Shaping a nanobody against the Bacillus competence transcription factor

The target is the competence transcription factor from Bacillus: MKKVVNLITKKTMAIAPAYDLEHESIIYEVDRTFFSKKRPLEILDDACICRCSTYEGRIRAVRRKLGHYKKTPLMISPDEMLYAFPTKSPERYDCIWVFPRHVKDWREAGENALMVRFFNGLEITVNCSSYTFKRQKEKTADCLMHFSDPPFVHIKGFSAIKKETEKI

The starting nanobody, numbered sequentially rather than by an antibody scheme, is: EVQLVESGGGLVQPGGSLTLSCAASGFTVSNWKMAWYRQAPGKKRELVAGIKPDGNTYYMDSVKGRFTISRDNAKNSVYLQMNSLRAEDTAVYYCAARDPRIIGGEIYWGQGTLVTVSS

Here is the predicted structure of the unmutated complex.
């Protein structure tokens, strides 16, 4: 694909290989589901490029800063709190990307398969163990806490500055 | 050498049931994307149901709860169980397959099997 188009928003819940044979990806949003001819990694890289970065650059930053080297969560946009994690190695054709902010819960659905439920009621089957899914959510929460946490100085510093000024 | 042979079509009354079968050769059904499409006279072909190698399934809205896609790896076959059939389900049904590892890879089609839902 030659044209860069952002398909990732705050409504994005998951990106998976498409069921439709003429498309590569299915994208689940809170209000709709649609197909794309782009593969999941192309969609994610485009989303990073639209935010002045690349897929590889964002992955490298997470690896170097937090040490999550396998199935590394993607920091798409810390300002928008947009993070996703893969269910398998991203190079696999069957890798599913999950946006944990939309995940309500999950249950086992067979060997290395989960039924994941989103807050909007949609359920999808994902291809990993419950242990792996939980670990991926934890790694992604670590990314959120590190890269998106409001600056302590912005919130706490504002309060601390007022408090210190009044004492002096 | 990739072949898909559908069977199980026929005439059925509204509210009835049919099971479509797709026997595959030249590849392993559990490793490929498998789907059922249908085409009614004068209309575009539409995706009815699909199953991916990981077992995830998809159904178009008008057939959810009525149709079930499944596969039998021992028989290298894919099935479409169609329940509560309606007149608008009348179409030629096609089994289709694609290797998901090949970007822009060839889609293989069966010859189709006719399903007619009528009184």
């Amino acid at each position: 694909m030659k044209k860069v188009v952002n398909l990732i928003t705050k409504k994005t819940m998951a990106i998976a290989p498409a069921y439709d044979l003429e498309h590569e990806s299915i994208i689940y949003e809170v209000d709709r589901t649609f197909f794309s001819k782009k593969r999941p990694l192309e969609i994610l890289d485009d989303a990073c490029i639209c935010r002045c970065s690349t897929y590889e650059g964002r992955i490298r930053a997470v690896r170097r800063k937090l040490g999550h080297y396998k199935k590394t969560p993607l920091m798409i946009s810390p300002d928008e709190m947009l993070y996703a994690f893969p269910t398998k190695s991203p190079e696999r054709y069957d890798c599913i990307w999950v946006f944990p902010r939309h995940v309500k819960d999950w249950r086992e659905a067979g060997e290395n398969a989960l039924m994941v439920r989103f807050f909007n009621g949609l359920e999808i089957t994902v291809n990993c163990s419950s242990y792996t899914f939980k670990r991926q959510k934890e790694k992604t929460a670590d990314c959120l806490m590190h890269f998106s946490d409001p600056p302590f100085v912005h919130i706490k510093g504002f309060s601390a500055i007022k408090k210190e000024t009044e004492k002096i | 050498e990739v072949q898909l042979v559908e069977s199980g079509g026929g005439l059925v009354q509204p509210g009835g049931s049919l099971t479509l079968s797709c026997a595959a050769s030249g590849f392993t059904v559990s490793n490929w994307k498998m789907a059922w499409y249908r085409q009614a006279p004068g209309k575009k072909r539409e995706l009815v149901a699909g199953i991916k190698p990981d077992g995830n399934t998809y159904y178009m809205d008008s057939v959810k709860g009525r149709f079930t896609i499944s596969r039998d790896n021992a028989k290298n076959s894919v099935y479409l169980q169609m329940n509560s059939l309606r007149a608008e389900d009348t179409a030629v049904y096609y089994c289709a397959a694609r290797d998901p590892r090949i970007i822009g890879g060839e889609i293989y089609w069966g010859q189709g099997t006719l399903v007619t839902v009528s009184s």

Every structure and every effect on binding described here is a computed prediction, not a measurement.

The first step is G50K, in the binder's CDR2. Should it be adopted, the target is predicted to be held far more weakly. G50 only grazes target Y19, and with lysine there the model finds no reliable placement for the binder. Glycine has no side chain, so a long, charged one probably lacks room. The starting design is kept.

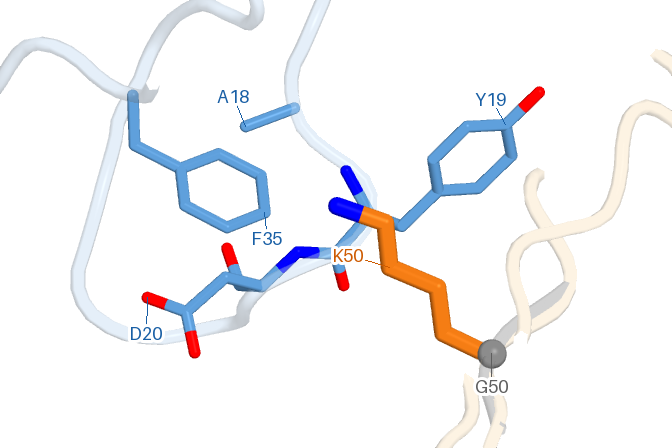
G50K laid onto the earlier pose, with the old residue in gray, the new side chain in orange and target A18, Y19, D20 and F35 in blue. The close-ups each come from a single predicted structure, whose polar contacts are dashed; some don't hold up in repeat predictions, and the text doesn't count them.

A97Y, in CDR3, seems in the prediction to hurt binding badly. Binder A97 lies just within reach of target L21, and the tyrosine variant has no dependable pose. A light contact need not mean spare space, and the ring may crowd L21 or the binder's own loop.

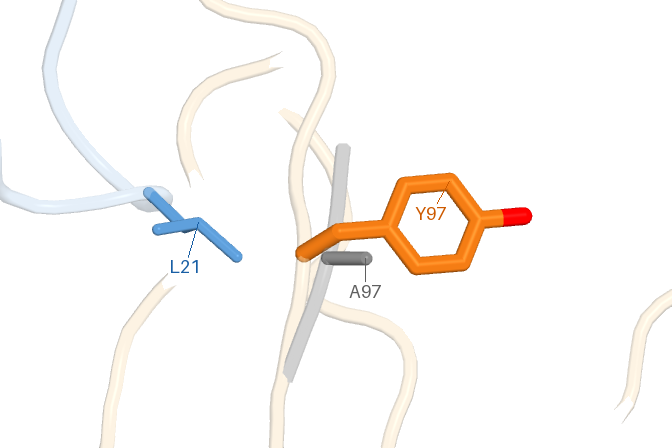
A97Y laid onto the earlier pose, beside target L21.

K33H, in CDR1, is expected to weaken binding. Binder K33 hydrogen-bonds to the backbone of target A18, D20 and H23 and rests against L21. With histidine, the binding mode becomes uncertain. Lysine's flexible, charged tip suits a cluster of backbone carbonyls, which a shorter, mostly neutral ring probably cannot serve as well.

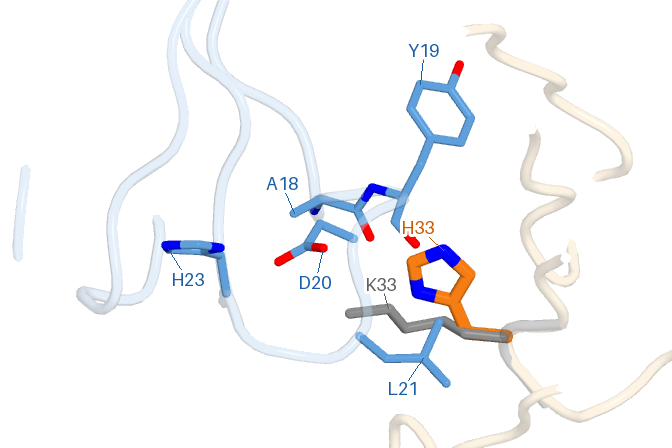
K33H laid onto the earlier pose, with target A18, Y19, D20, L21 and H23.

With Y58A, in CDR2, modelled target engagement is comparable to that of the best design so far. Alanine still contacts target Y19, as the tyrosine does, suggesting that the ring is dispensable in this design. Elsewhere, target R39 gains a hydrogen bond to the backbone of binder P100 but also sits near the like charge of binder R98. The replacement is not carried forward.

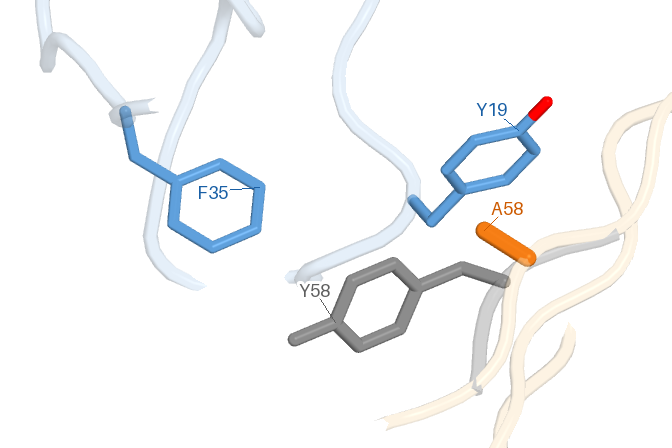
Y58A, with target Y19 and F35.

Within the binder, A96I greatly decreases predicted affinity. A96, at the base of CDR3, brushes target L21, and the isoleucine variant cannot be placed with confidence. A larger hydrophobic group might look like a natural partner for leucine, but this position appears too cramped for one.

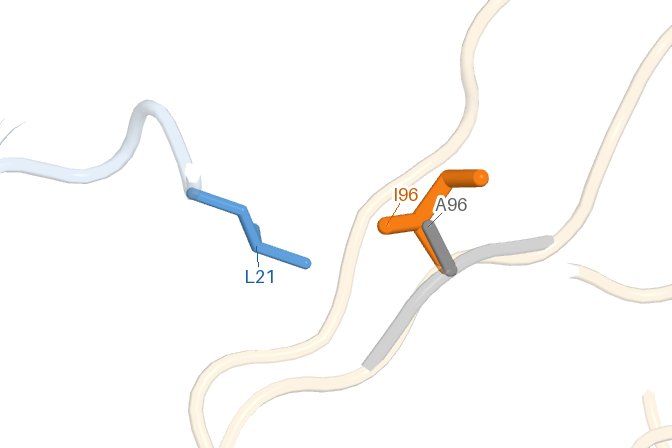
A96I laid onto the earlier pose, beside target L21.

Should R98G be adopted in CDR3, the target is expected to be held more weakly. Binder R98 lies against target L21, hydrogen-bonds to its backbone and forms a salt bridge with target E24. Glycine removes the whole side chain and may also loosen the loop, and no trustworthy pose emerges.

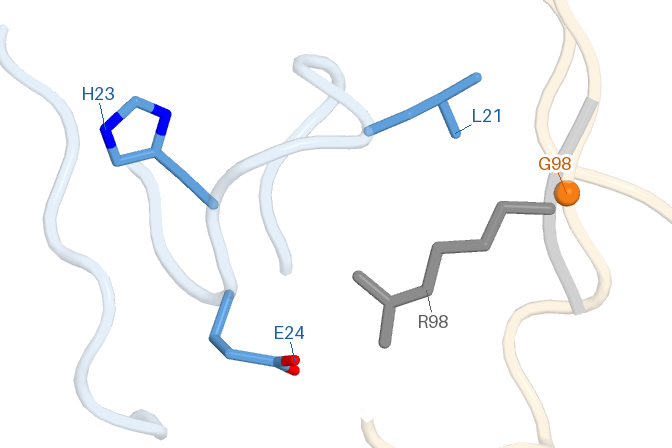
R98G, with target L21, H23 and E24.

K33Y seems, by computation, to hurt binding. Like histidine, tyrosine leaves the complex poorly defined. Its rigid ring and neutral hydroxyl are probably a poor substitute for the lysine's hydrogen bonds to the backbone of target A18, D20 and H23.

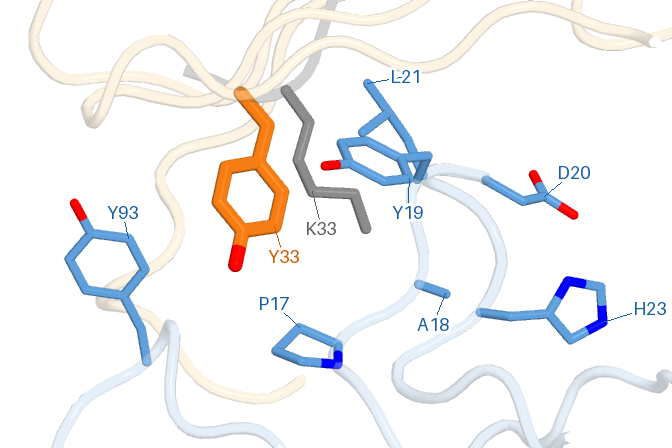
K33Y, with target residues including A18, D20, L21, H23 and Y93.

P100R, in CDR3, is expected to weaken binding. Binder P100 sits against target Y93, and the arginine variant has no clear binding mode. Proline pairs well with aromatic rings and also stiffens a loop, so losing either property could account for the result.

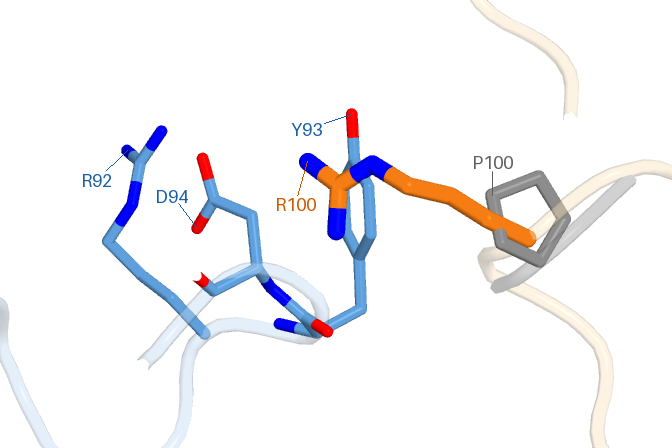
P100R laid onto the earlier pose, with target R92, Y93 and D94.

With T57I, in CDR2, predicted engagement is about the same as for the best design so far. The backbone of binder T57 hydrogen-bonds to target Y19, whereas isoleucine only skims that residue. The bond apparently contributes little, or its loss is offset. The starting design stays.

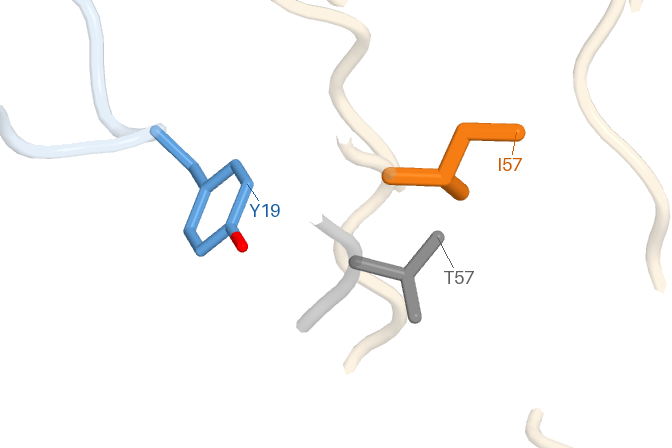
T57I, beside target Y19.

Within the binder, A96Y sharply lowers computed affinity. The alanine's faint contact with target L21 gives way to an unresolved complex. Together with the isoleucine result, this points to a limit on size, whether the side chain is aliphatic or aromatic.

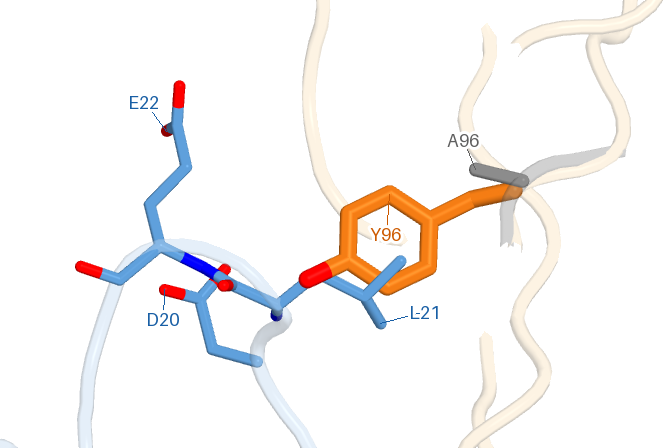
A96Y laid onto the earlier pose, with target D20, L21 and E22.

Should A96L be adopted, the predicted hold on the target will be far weaker. Again, no reliable pose replaces the one in which alanine sits near target L21. Leucine branches farther from the backbone than isoleucine, so bulk is a likelier problem than the place of the branch.

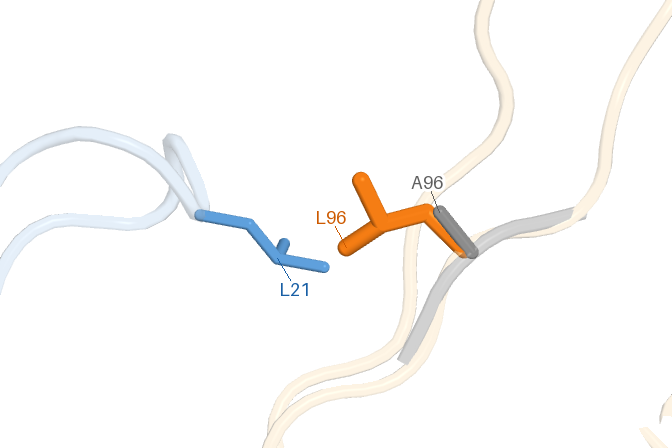
A96L laid onto the earlier pose, beside target L21.

R98L seems in the model to hurt binding severely. Leucine could in principle keep a hydrophobic contact with target L21, but its side chain can neither donate a hydrogen bond nor pair with target E24. The variant has no settled pose, which suggests that nonpolar contact alone is not enough here.

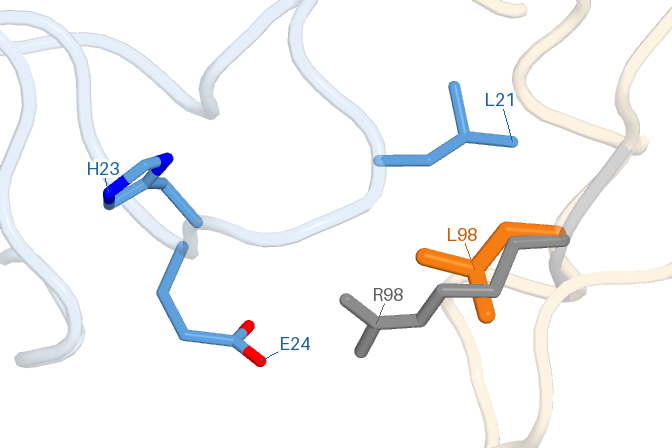
R98L laid onto the earlier pose, with target L21, H23 and E24.

A97L is expected to weaken binding greatly. Alanine lightly touches target L21, while leucine, like tyrosine before it, leaves the binder's placement in doubt. Binder position 97 appears to share its neighbour's need for a small side chain. The starting design is still the best design so far.

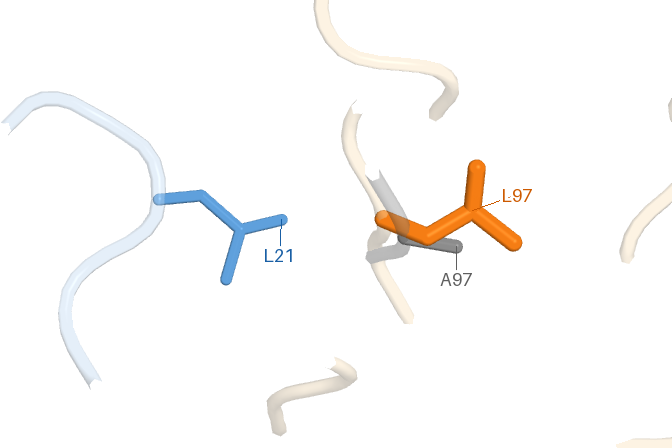
A97L laid onto the earlier pose, beside target L21.

With I103K, in CDR3, predicted target engagement improves. Binder I103 leans on target R39. Lysine keeps that contact, adds packing against target E24 and forms a salt bridge with E42, in a target helix. The backbones of binder P100 and R101 also gain hydrogen bonds to target R39.

Lysine likely suits this mixed patch because its hydrocarbon stem can pack while its tip reaches an acid. The gains seem to outweigh the new closeness of like charges, binder K103 to target K2 and binder R98 to target R39. I103K is carried forward.

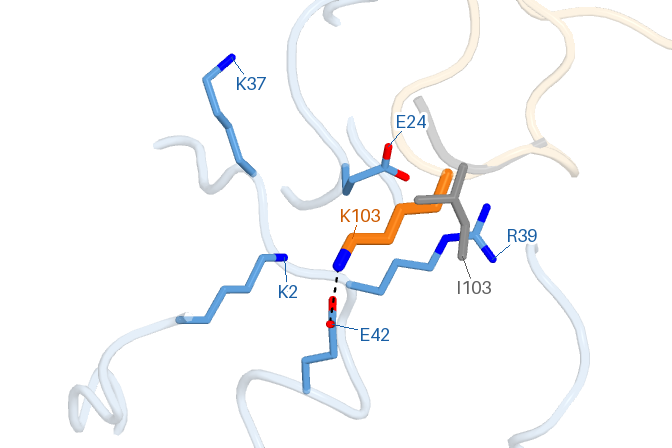
I103K, with target K2, E24, K37, R39 and E42.

Within this updated binder, R98V greatly decreases predicted affinity. Valine would remove a positive charge near target R39, but it also gives up the arginine's salt bridge to target E24 and its reach to the L21 backbone. No convincing pose results. As with glycine and leucine, the long polar side chain appears to be missed, and R98 stays.

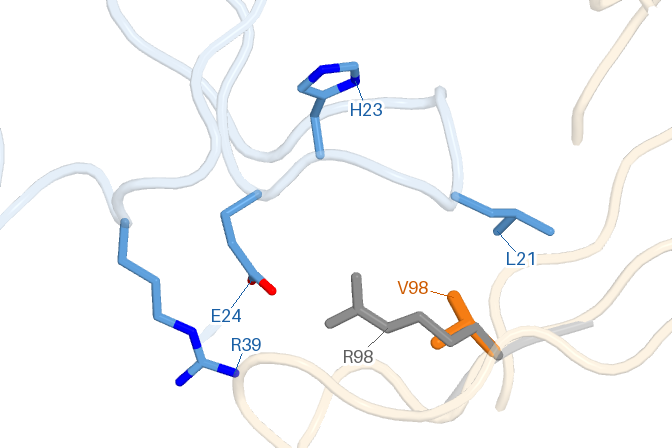
R98V laid onto the earlier pose, with target L21, H23, E24 and R39.

Should T57I be adopted now, on top of I103K, the target is predicted to be held more tightly. In this design binder T57 only grazes target Y19, and isoleucine makes no consistent target contact. Binder L47 gains packing against target Y19 while binder N56 loses it, binder Y37 loses its hydrogen bond to target D20, and binder D54 comes near the like charge of target D94.

These contacts do not readily explain the gain, but the step shows that a replacement that is neutral in one design can help in another. The best design so far becomes I103K + T57I.

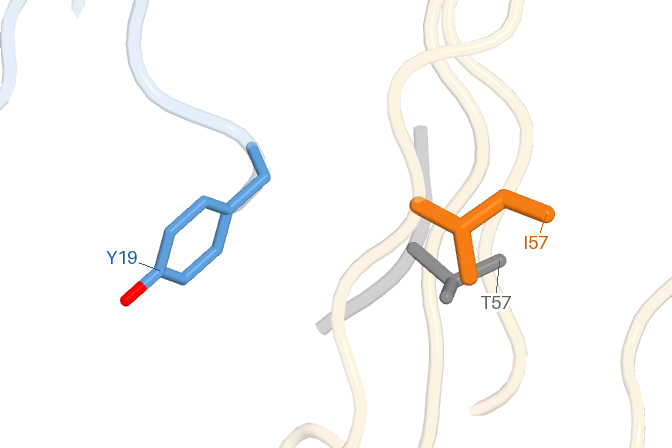
T57I in the design carrying I103K, beside target Y19.

K52M, in CDR2, seems in the prediction to help binding. Binder K52 hydrogen-bonds to the backbone of target P17 and lies against Y19. Methionine keeps only the Y19 contact, while binder R98 gains a hydrogen bond to the backbone of target H23. A flexible, uncharged side chain may cover the aromatic ring without the cost of partly burying a charge. K52M is carried forward.

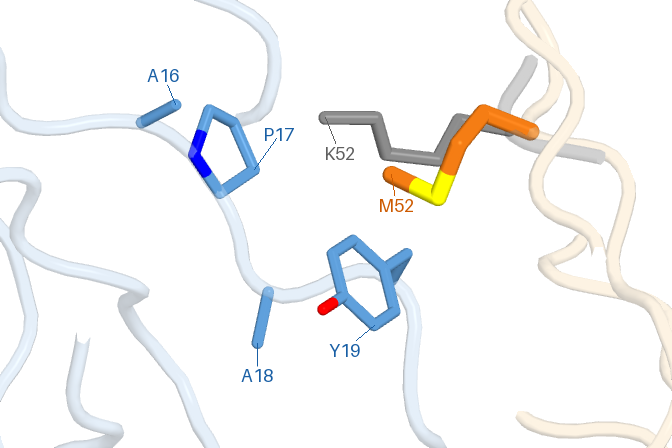
K52M, with target A16, P17, A18 and Y19.

With Y58Q, modelled engagement is reduced relative to the best design so far. Glutamine still meets target Y19. Binder Y37 regains its hydrogen bond to target D20, and binder R98 loses its bond to the target H23 backbone. Since alanine is tolerated here in the starting design, losing the ring is not a sufficient explanation. The polar amide or the changed surroundings may matter, but the contacts do not settle it. Y58 stays.

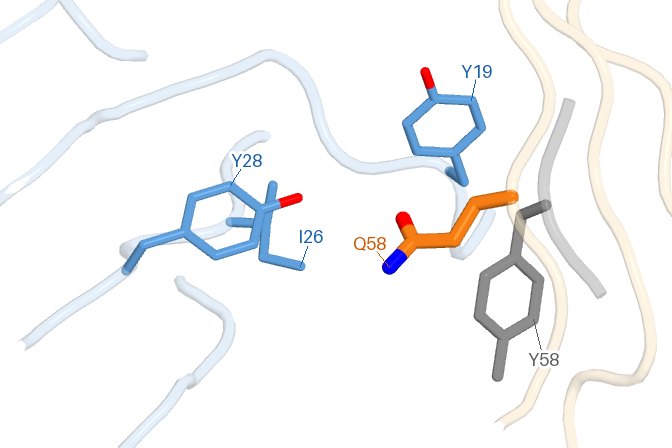
Y58Q, with target Y19, I26 and Y28.

The best design overall is K52M + T57I + I103K. It is predicted to bind far better than the starting design, with moderate confidence in the modelled interface.

Its sequence is: EVQLVESGGGLVQPGGSLTLSCAASGFTVSNWKMAWYRQAPGKKRELVAGIMPDGNIYYMDSVKGRFTISRDNAKNSVYLQMNSLRAEDTAVYYCAARDPRIKGGEIYWGQGTLVTVSS

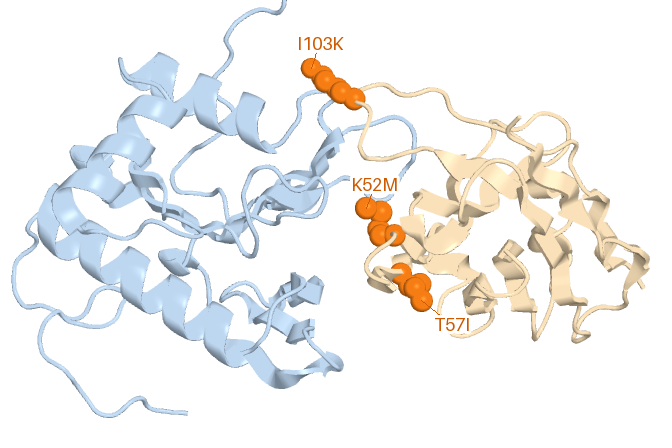
The whole final complex, with the target in pale blue, the binder in pale orange and the side chains of K52M, T57I and I103K as orange spheres.

The predictions favor a binder that fits closely around the target loop from A18 to H23. Binder K33, A35, Y37, R98 and I107 surround target L21. Long, positive hydrogen-bond donors are preferred at binder positions 33 and 98, where lysine reaches the loop's backbone and arginine engages both that backbone and target E24. Target Y19 is covered by binder L47, M52 and Y58, with methionine favored over lysine at 52. Isoleucine at binder position 57 helps in the design carrying K103, for reasons that remain unclear.

Beyond that loop, the predictions favor lysine at binder position 103, which pairs with target E42 and lies against E24 and R39. They also favor proline at binder position 100, which joins binder P53 and R101 against target Y93. On the binder, they argue against enlarging A96 or A97, placing lysine at 50, putting a ring at 33, trading R98 for a short or nonpolar residue, and introducing arginine at 100 or glutamine at 58. The small residues that only just reach target Y19 and L21 seem best left small.